# A Minibinder for the Dithiol-Disulfide Isomerase of Leuconostoc carnosum

The target is a dithiol-disulfide isomerase from Leuconostoc carnosum; the sequence used here may be only one domain of it.

Target sequence: MINIYHFANPLSAECLSTEEHLQELSCRLNSPAHLRFIPVLSKQIADSVTADDNDLDSQTTPVDLSQVIYQVVLDFKAAQVEGNKKARHFLIDLQRSLTVEHKTYSNELVTLIAKKVDLDINDFLHNRLSTEIAQAVNQDQKLAERLLPNCTTAVAIDDSSQNETQLLTNMSIDNLNAALNTYVVTSDVG

Starting binder, 64 residues: SIEEIYDELFKIYLPLFMESQITISATKDPKEKKKVSKKYKKILNKLQPILRYLYREIKRRKRQ

A model of the two together, with the target as the first chain:
Amino acid sequence: MINIYHFANPLSAECLSTEEHLQELSCRLNSPAHLRFIPVLSKQIADSVTADDNDLDSQTTPVDLSQVIYQVVLDFKAAQVEGNKKARHFLIDLQRSLTVEHKTYSNELVTLIAKKVDLDINDFLHNRLSTEIAQAVNQDQKLAERLLPNCTTAVAIDDSSQNETQLLTNMSIDNLNAALNTYVVTSDVG
Amino acid sequence: SIEEIYDELFKIYLPLFMESQITISATKDPKEKKKVSKKYKKILNKLQPILRYLYREIKRRKRQ
Repeated sequence: MINIYHFANPLSAECLSTEEHLQELSCRLNSPAHLRFIPVLSKQIADSVTADDNDLDSQTTPVDLSQVIYQVVLDFKAAQVEGNKKARHFLIDLQRSLTVEHKTYSNELVTLIAKKVDLDINDFLHNRLSTEIAQAVNQDQKLAERLLPNCTTAVAIDDSSQNETQLLTNMSIDNLNAALNTYVVTSDVG
Repeated sequence: SIEEIYDELFKIYLPLFMESQITISATKDPKEKKKVSKKYKKILNKLQPILRYLYREIKRRKRQ
């Protein structure tokens, strides 16, 4: 059994591309695989989002973005109450809205996406404000800080059958394919 | 350097901000919740403008 964890920058188009690729690859694996997104907040992540913004007159700083990133992380964990699949679709749609489509984070946007991925709206809106979800986010943050120097983005591949864990900090399509190649079902006739 | 000060203050700010969200949410008595919120706001309201200023100053110096 393999577990694939993506420690993600929730405001990164590169992480969106990684997540879409990981979803495609996870469908092609030979062995049972669990794909989990773990969006995280760090200084390095907040700084990287600000540095990539070409709007030079923006008053938005990493402090302001850290508050938005934290809300997205809470929203994801609230969505995860209804399962990893719905949560992955929620995060992908929200990331696309914020990065590719350049929409502004708002409660209205989050609610529309939650409805689109078929979340129970009343439960979701309650959970995103709950102590339990905030504590679960804190546990994810502490895990990322222990595993990842400077709490950067990464993909962790844990193969319990081999008692091995791989950590990728360069998540190019080629590197992901190389790391997962031995687990992928070939489409060849034979 | 100004970058070192910014980095150290941000490392203090971010855990404090997240801790505040958990602690305020976990405090159920409205009177105690208001006290706790005010206590965290006192610190966070000082740190946030300082961090915004330092970041903008660092960015301004890099343009030169």

Nothing here was measured in a laboratory: the structures, and every effect on binding, are computed by a model.

**Round 1.** The first replacement is I22->V, in helix 1 of the binder. The model rates the variant about as likely to bind as the starting design, so the starting design remains the baseline. I22 lies against A134 and N138, both on a helix of the target. V22 keeps the contact with A134 but touches Q135 instead of N138. Isoleucine and valine are both nonpolar and differ little in size, which probably explains why the exchange matters so little in the prediction.

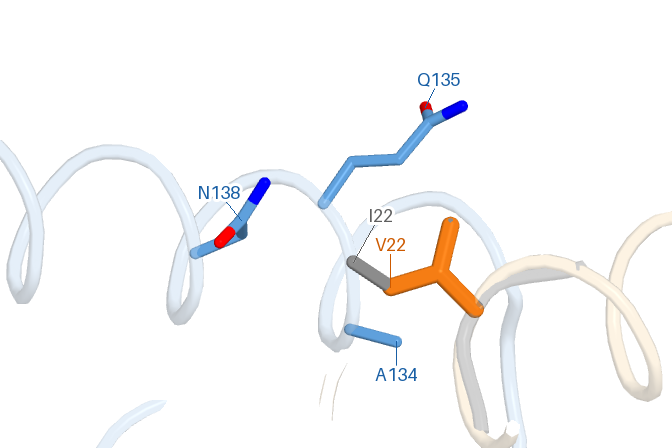
Close-up of I22->V near target residues A134, Q135 and N138, with the old side chain in gray, the new one in orange and the target's residues in blue. Each close-up shows one of several predicted models, with close polar atoms joined by dashes; the text goes by what most predictions agree on, which may be fewer bonds.

**Round 2.** Next comes Y13->W, also in helix 1. The variant is more likely to bind, by the model, and becomes the new baseline. In the starting design, Y13 rests on the target's V63 and hydrogen-bonds to Q67. W13 gives up that hydrogen bond, stays on V63 and adds a contact with S66. Meanwhile the binder's Q48, in helix 2, forms a hydrogen bond to Q67. A likely reason for the gain is size: tryptophan offers a larger aromatic surface to this part of the target than tyrosine does.

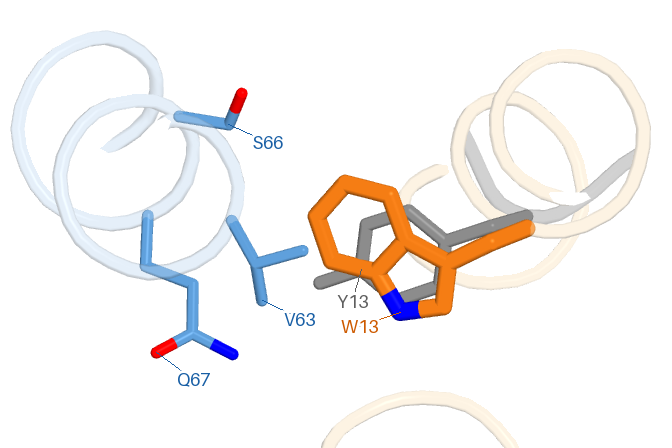
Close-up of Y13->W near target residues V63, S66 and Q67.

**Round 3.** Two replacements are made together: F17->S in helix 1 and Y55->L in helix 2. The pair comes out far behind in the prediction, and the baseline stays as it was. Before the change, F17 sits against the target's Q67 and Y70, while Y55 hydrogen-bonds to T50 and lies on T61 and P62. For the double variant the model cannot place the binder with confidence, so there are no new contacts to compare. Both replacements remove an aromatic ring, and F17->S also puts a small polar side chain where a large nonpolar one had been. That loss of surface may be the cause, but this round cannot say which replacement does the harm.

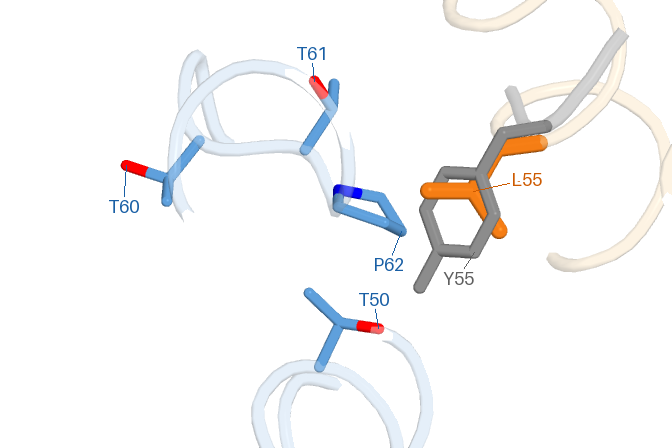
Close-up of Y55->L, one of this round's two replacements, near target residues T50, T60, T61 and P62.

**Round 4.** W13->F returns to the position changed in round 2. This variant is less likely to bind, by the model, and W13 is kept. F13 still reaches V63 but no longer touches S66, and the hydrogen bond between the binder's Q48 and the target's Q67 disappears. Phenylalanine is aromatic and nonpolar, but smaller than tryptophan. Together with round 2, this suggests that the size of the ring system counts here, not just the presence of a ring.

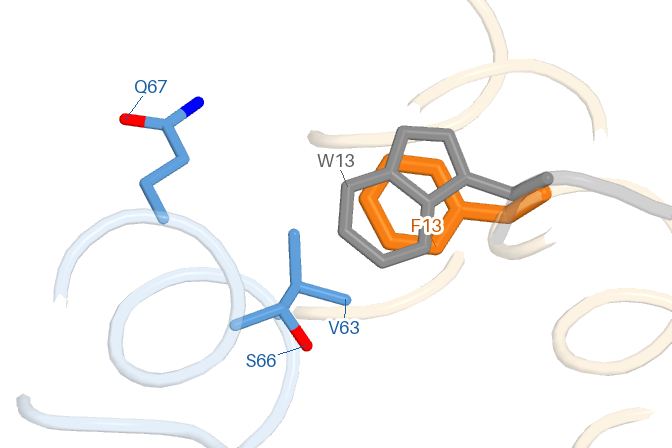
Close-up of W13->F near target residues V63, S66 and Q67.

**Round 5.** S25->A, in helix 1, is combined with K59->E, in helix 2. In the prediction the pair finishes level with the baseline, which is not replaced. The side chain of S25 hydrogen-bonds to T131 and to the backbone of L129 and T131, and its own backbone also hydrogen-bonds to T131. Alanine has no polar group in its side chain, so only the hydrogen bond from the binder's backbone remains. K59 has no steady contact with the target, and neither does E59, despite the reversed charge. The simplest inference is that the backbone hydrogen bond does enough at position 25, although the two replacements were not tried apart.

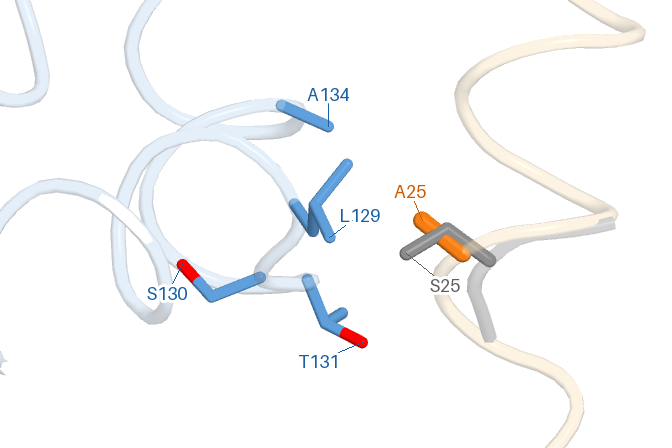
Close-up of S25->A, one of this round's two replacements, near target residues L129, S130, T131 and A134.

**Round 6.** The replacement is Y55->W, in helix 2. No real change is predicted in the stability of the complex, and Y55 stays in the baseline. Y55 hydrogen-bonds to the target's T50 and lies against T61 and P62. W55 loses the hydrogen bond but keeps T61 and P62, and makes contact with T50 through its larger surface. Both side chains are broad and aromatic, so one can plausibly stand in for the other.

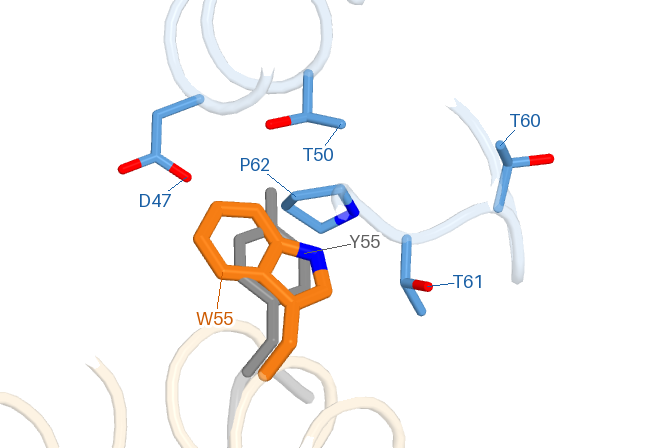
Close-up of Y55->W near target residues D47, T50, T60, T61 and P62.

**Round 7.** F10->Y and F17->L, both in helix 1, are made together. The double variant comes out ahead in the prediction and becomes the new baseline. F10 touches the target's K43, P62 and V63. Y10 gives up V63 but holds K43 and P62, and its side chain hydrogen-bonds to S66 and to the backbone of P62. At position 17, leucine keeps the contact with Y70 and loses the one with Q67. Nearby, Q21 now reaches L74, I22 reaches Q135 and A26 reaches T131, while Y55 loses its hydrogen bond to T50. Tyrosine's added polar group is a plausible source of the gain, but the credit cannot be divided between the two replacements.

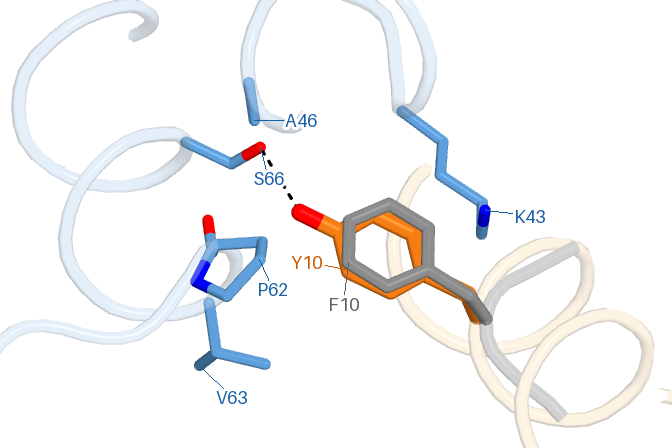
Close-up of F10->Y, one of this round's two replacements, near target residues K43, A46, P62, V63 and S66.

**Round 8.** Q48->A shortens a side chain in helix 2. The variant is about as likely to bind as the baseline, by the model, and Q48 is retained. Q48 lies on V63 and hydrogen-bonds to Q67. A48 loses the hydrogen bond and has only a marginal contact with V63, while Y55 regains its hydrogen bond to T50. Q48 therefore seems to add little in the prediction, perhaps because larger side chains already cover V63.

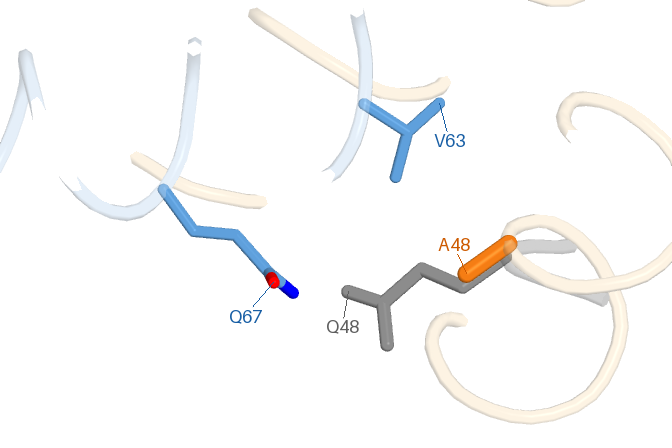
Close-up of Q48->A near target residues V63 and Q67.

**Round 9.** R52->P is placed within helix 2. It is predicted to destabilize the complex severely, and R52 stays. R52 forms a salt bridge with the target's D64 and lies against T61 and V63. With proline, the model finds no binding arrangement it can trust. Proline is uncharged, so it cannot form the salt bridge, and it fits poorly inside a helix. Either fault could account for the result, and this round does not separate them.

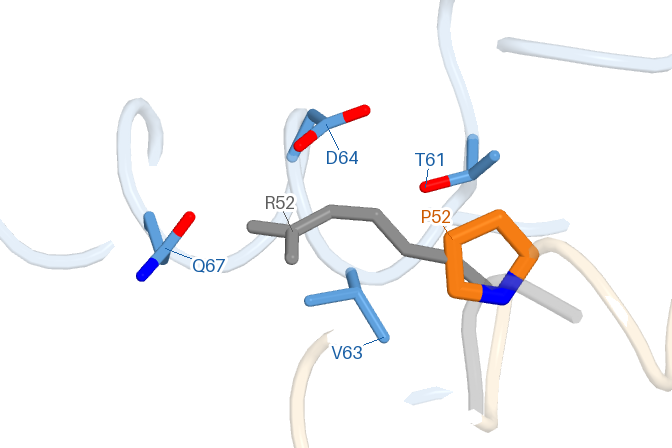
Close-up of R52->P, with the variant laid onto the earlier design's pose, near target residues T61, V63, D64 and Q67.

**Round 10.** The replacement is D7->S, in helix 1. By the model, the variant is far less likely to bind, and D7 is kept. D7 rests against the target's K43 and forms a salt bridge with it. S7 is uncharged and hardly reaches the lysine. The contact between the side chains of S25 and T131 is lost as well. The missing negative charge opposite K43 is the likeliest reason for the drop.

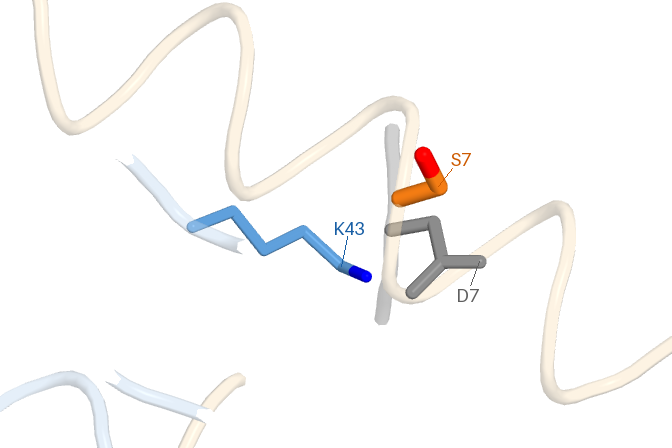
Close-up of D7->S near target residue K43.

**Round 11.** R56->M changes a charged side chain in helix 2 to a nonpolar one. The prediction puts the variant level with the baseline, and R56 remains. The side chain of R56 hydrogen-bonds to the backbone of Q59 and lies on T61, both in a loop of the target. M56 makes neither of these contacts but rests on Q59 instead. The positive charge has no acidic partner here, which may be why its loss is tolerated.

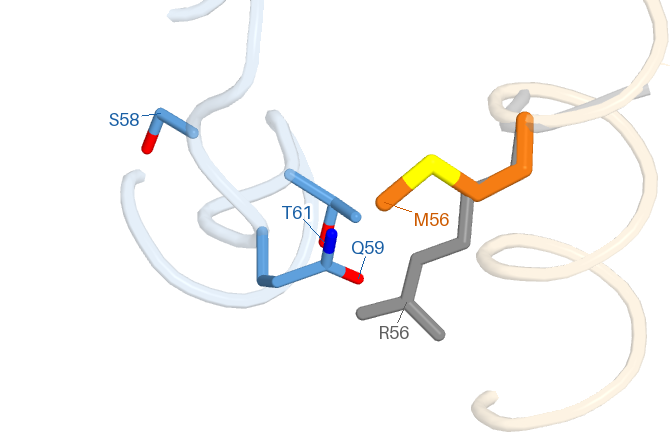
Close-up of R56->M near target residues S58, Q59 and T61.

**Round 12.** L14->M swaps one nonpolar side chain for another in helix 1. The variant comes out behind in the prediction, so L14 stays. Both leucine and methionine touch L41 and S42, in a loop of the target. Elsewhere, M18 gains Q141 and Y55 gains T50, while R52 loses V63. These contacts do not account for the result.

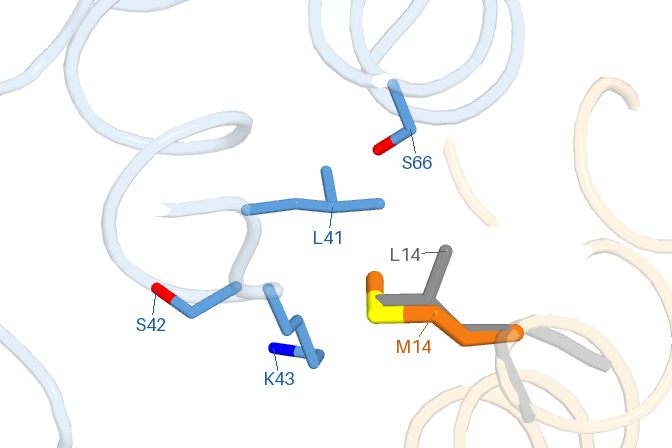
Close-up of L14->M near target residues L41, S42, K43 and S66.

**Round 13.** D7->R in helix 1 is joined with R56->Q in helix 2. The pair is predicted to destabilize the complex by a wide margin, and the baseline holds. D7 forms the salt bridge with K43, and R56 hydrogen-bonds to the backbone of Q59 and touches T61. No reliable placement emerges for the double variant. Arginine at position 7 would set a positive charge against the positive K43, a probable cause that agrees with round 10. The share due to R56->Q remains unknown.

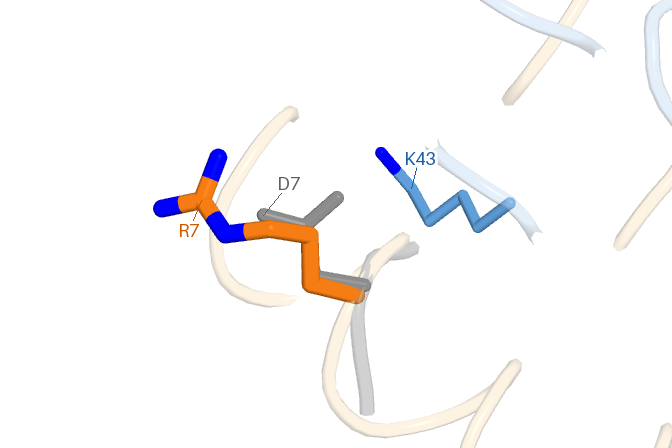
Close-up of D7->R, one of this round's two replacements, with the variant laid onto the earlier design's pose, near target residue K43.

**Round 14.** I22->M revisits the position from round 1. The model sees no meaningful difference in binding, and I22 is kept. Like I22, M22 touches A134, Q135 and N138, although D7 no longer lies against K43. Isoleucine, valine and methionine are all nonpolar, and that shared character appears to be enough here.

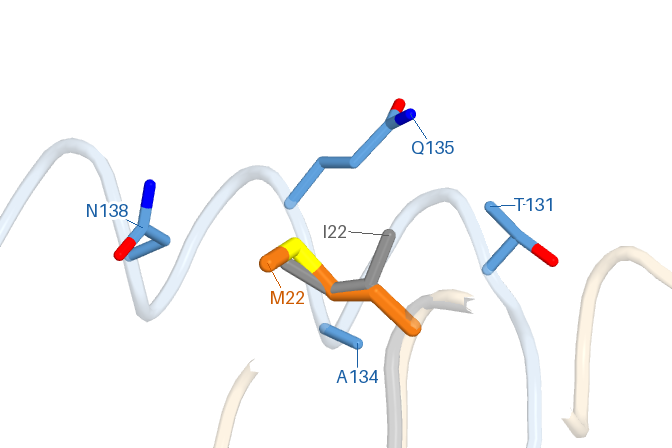
Close-up of I22->M near target residues T131, A134, Q135 and N138.

**Round 15.** Y10->I tests one of the residues introduced in round 7. The variant falls far behind in the prediction, and Y10 stays. Y10 lies on K43 and P62 and hydrogen-bonds to S66 and to the backbone of P62. I10 keeps only K43, and R52 loses its contact with V63. Isoleucine has neither an aromatic ring nor a polar group, so the loss of one or both probably explains the drop.

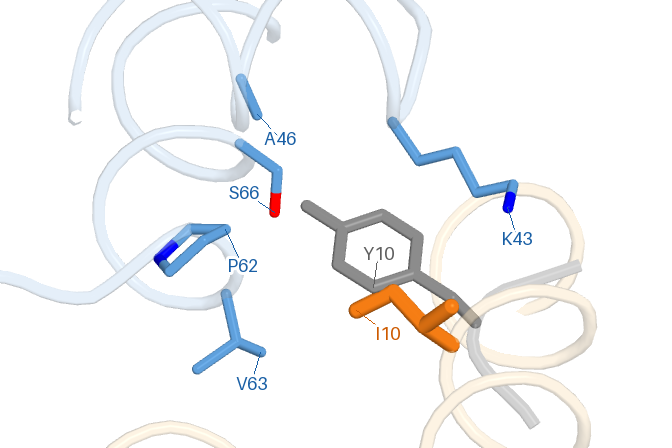
Close-up of Y10->I near target residues K43, A46, P62, V63 and S66.

The best design overall is the baseline set in round 7. It differs from the start by F10->Y, Y13->W and F17->L, and the model rates it far more likely to bind than the starting design.

Final binder: SIEEIYDELYKIWLPLLMESQITISATKDPKEKKKVSKKYKKILNKLQPILRYLYREIKRRKRQ

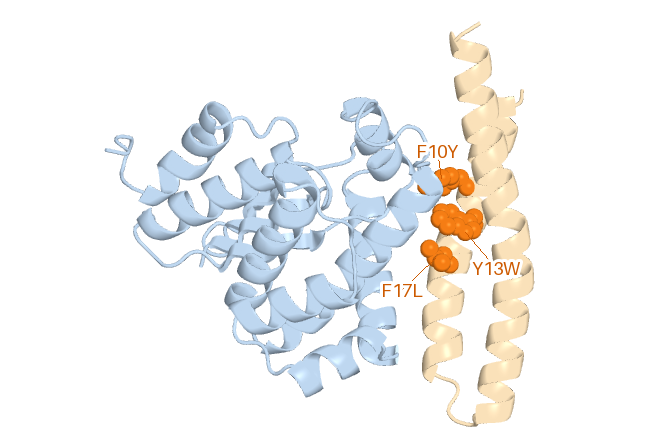
The whole final complex, with the target in pale blue, the binder in pale orange, and the side chains that differ from the start as orange spheres.

**What this target wants from a binder.** The predictions favor a negative charge facing K43, supplied by D7: a neutral serine does badly there, and so does arginine, though arginine was tried only alongside R56->Q. Position 10 favors tyrosine, which touches K43 and P62 and hydrogen-bonds to S66 and the backbone of P62. Isoleucine fares far worse there, while tyrosine's advantage over phenylalanine was seen only together with F17->L. Position 13, against V63 and S66, favors tryptophan over both tyrosine and phenylalanine.

Position 14, beside L41 and S42, favors leucine over methionine, for reasons the contacts do not show. R52 pairs with D64 and is best kept, although proline, the only alternative tried, also disturbs the helix. Position 55, near T61 and P62, accepts tyrosine or tryptophan. Leucine there and serine at position 17 failed as a pair, so both are doubtful, while leucine at 17 is part of the best design.

Other positions leave more freedom. Position 22 accepts several nonpolar side chains, position 48 tolerates alanine, and position 56 tolerates methionine. Alanine at position 25 also appears acceptable, as far as a paired test can show. The predictions advise against losing or reversing the charge opposite K43, shrinking the aromatic group over V63, and placing proline within helix 2.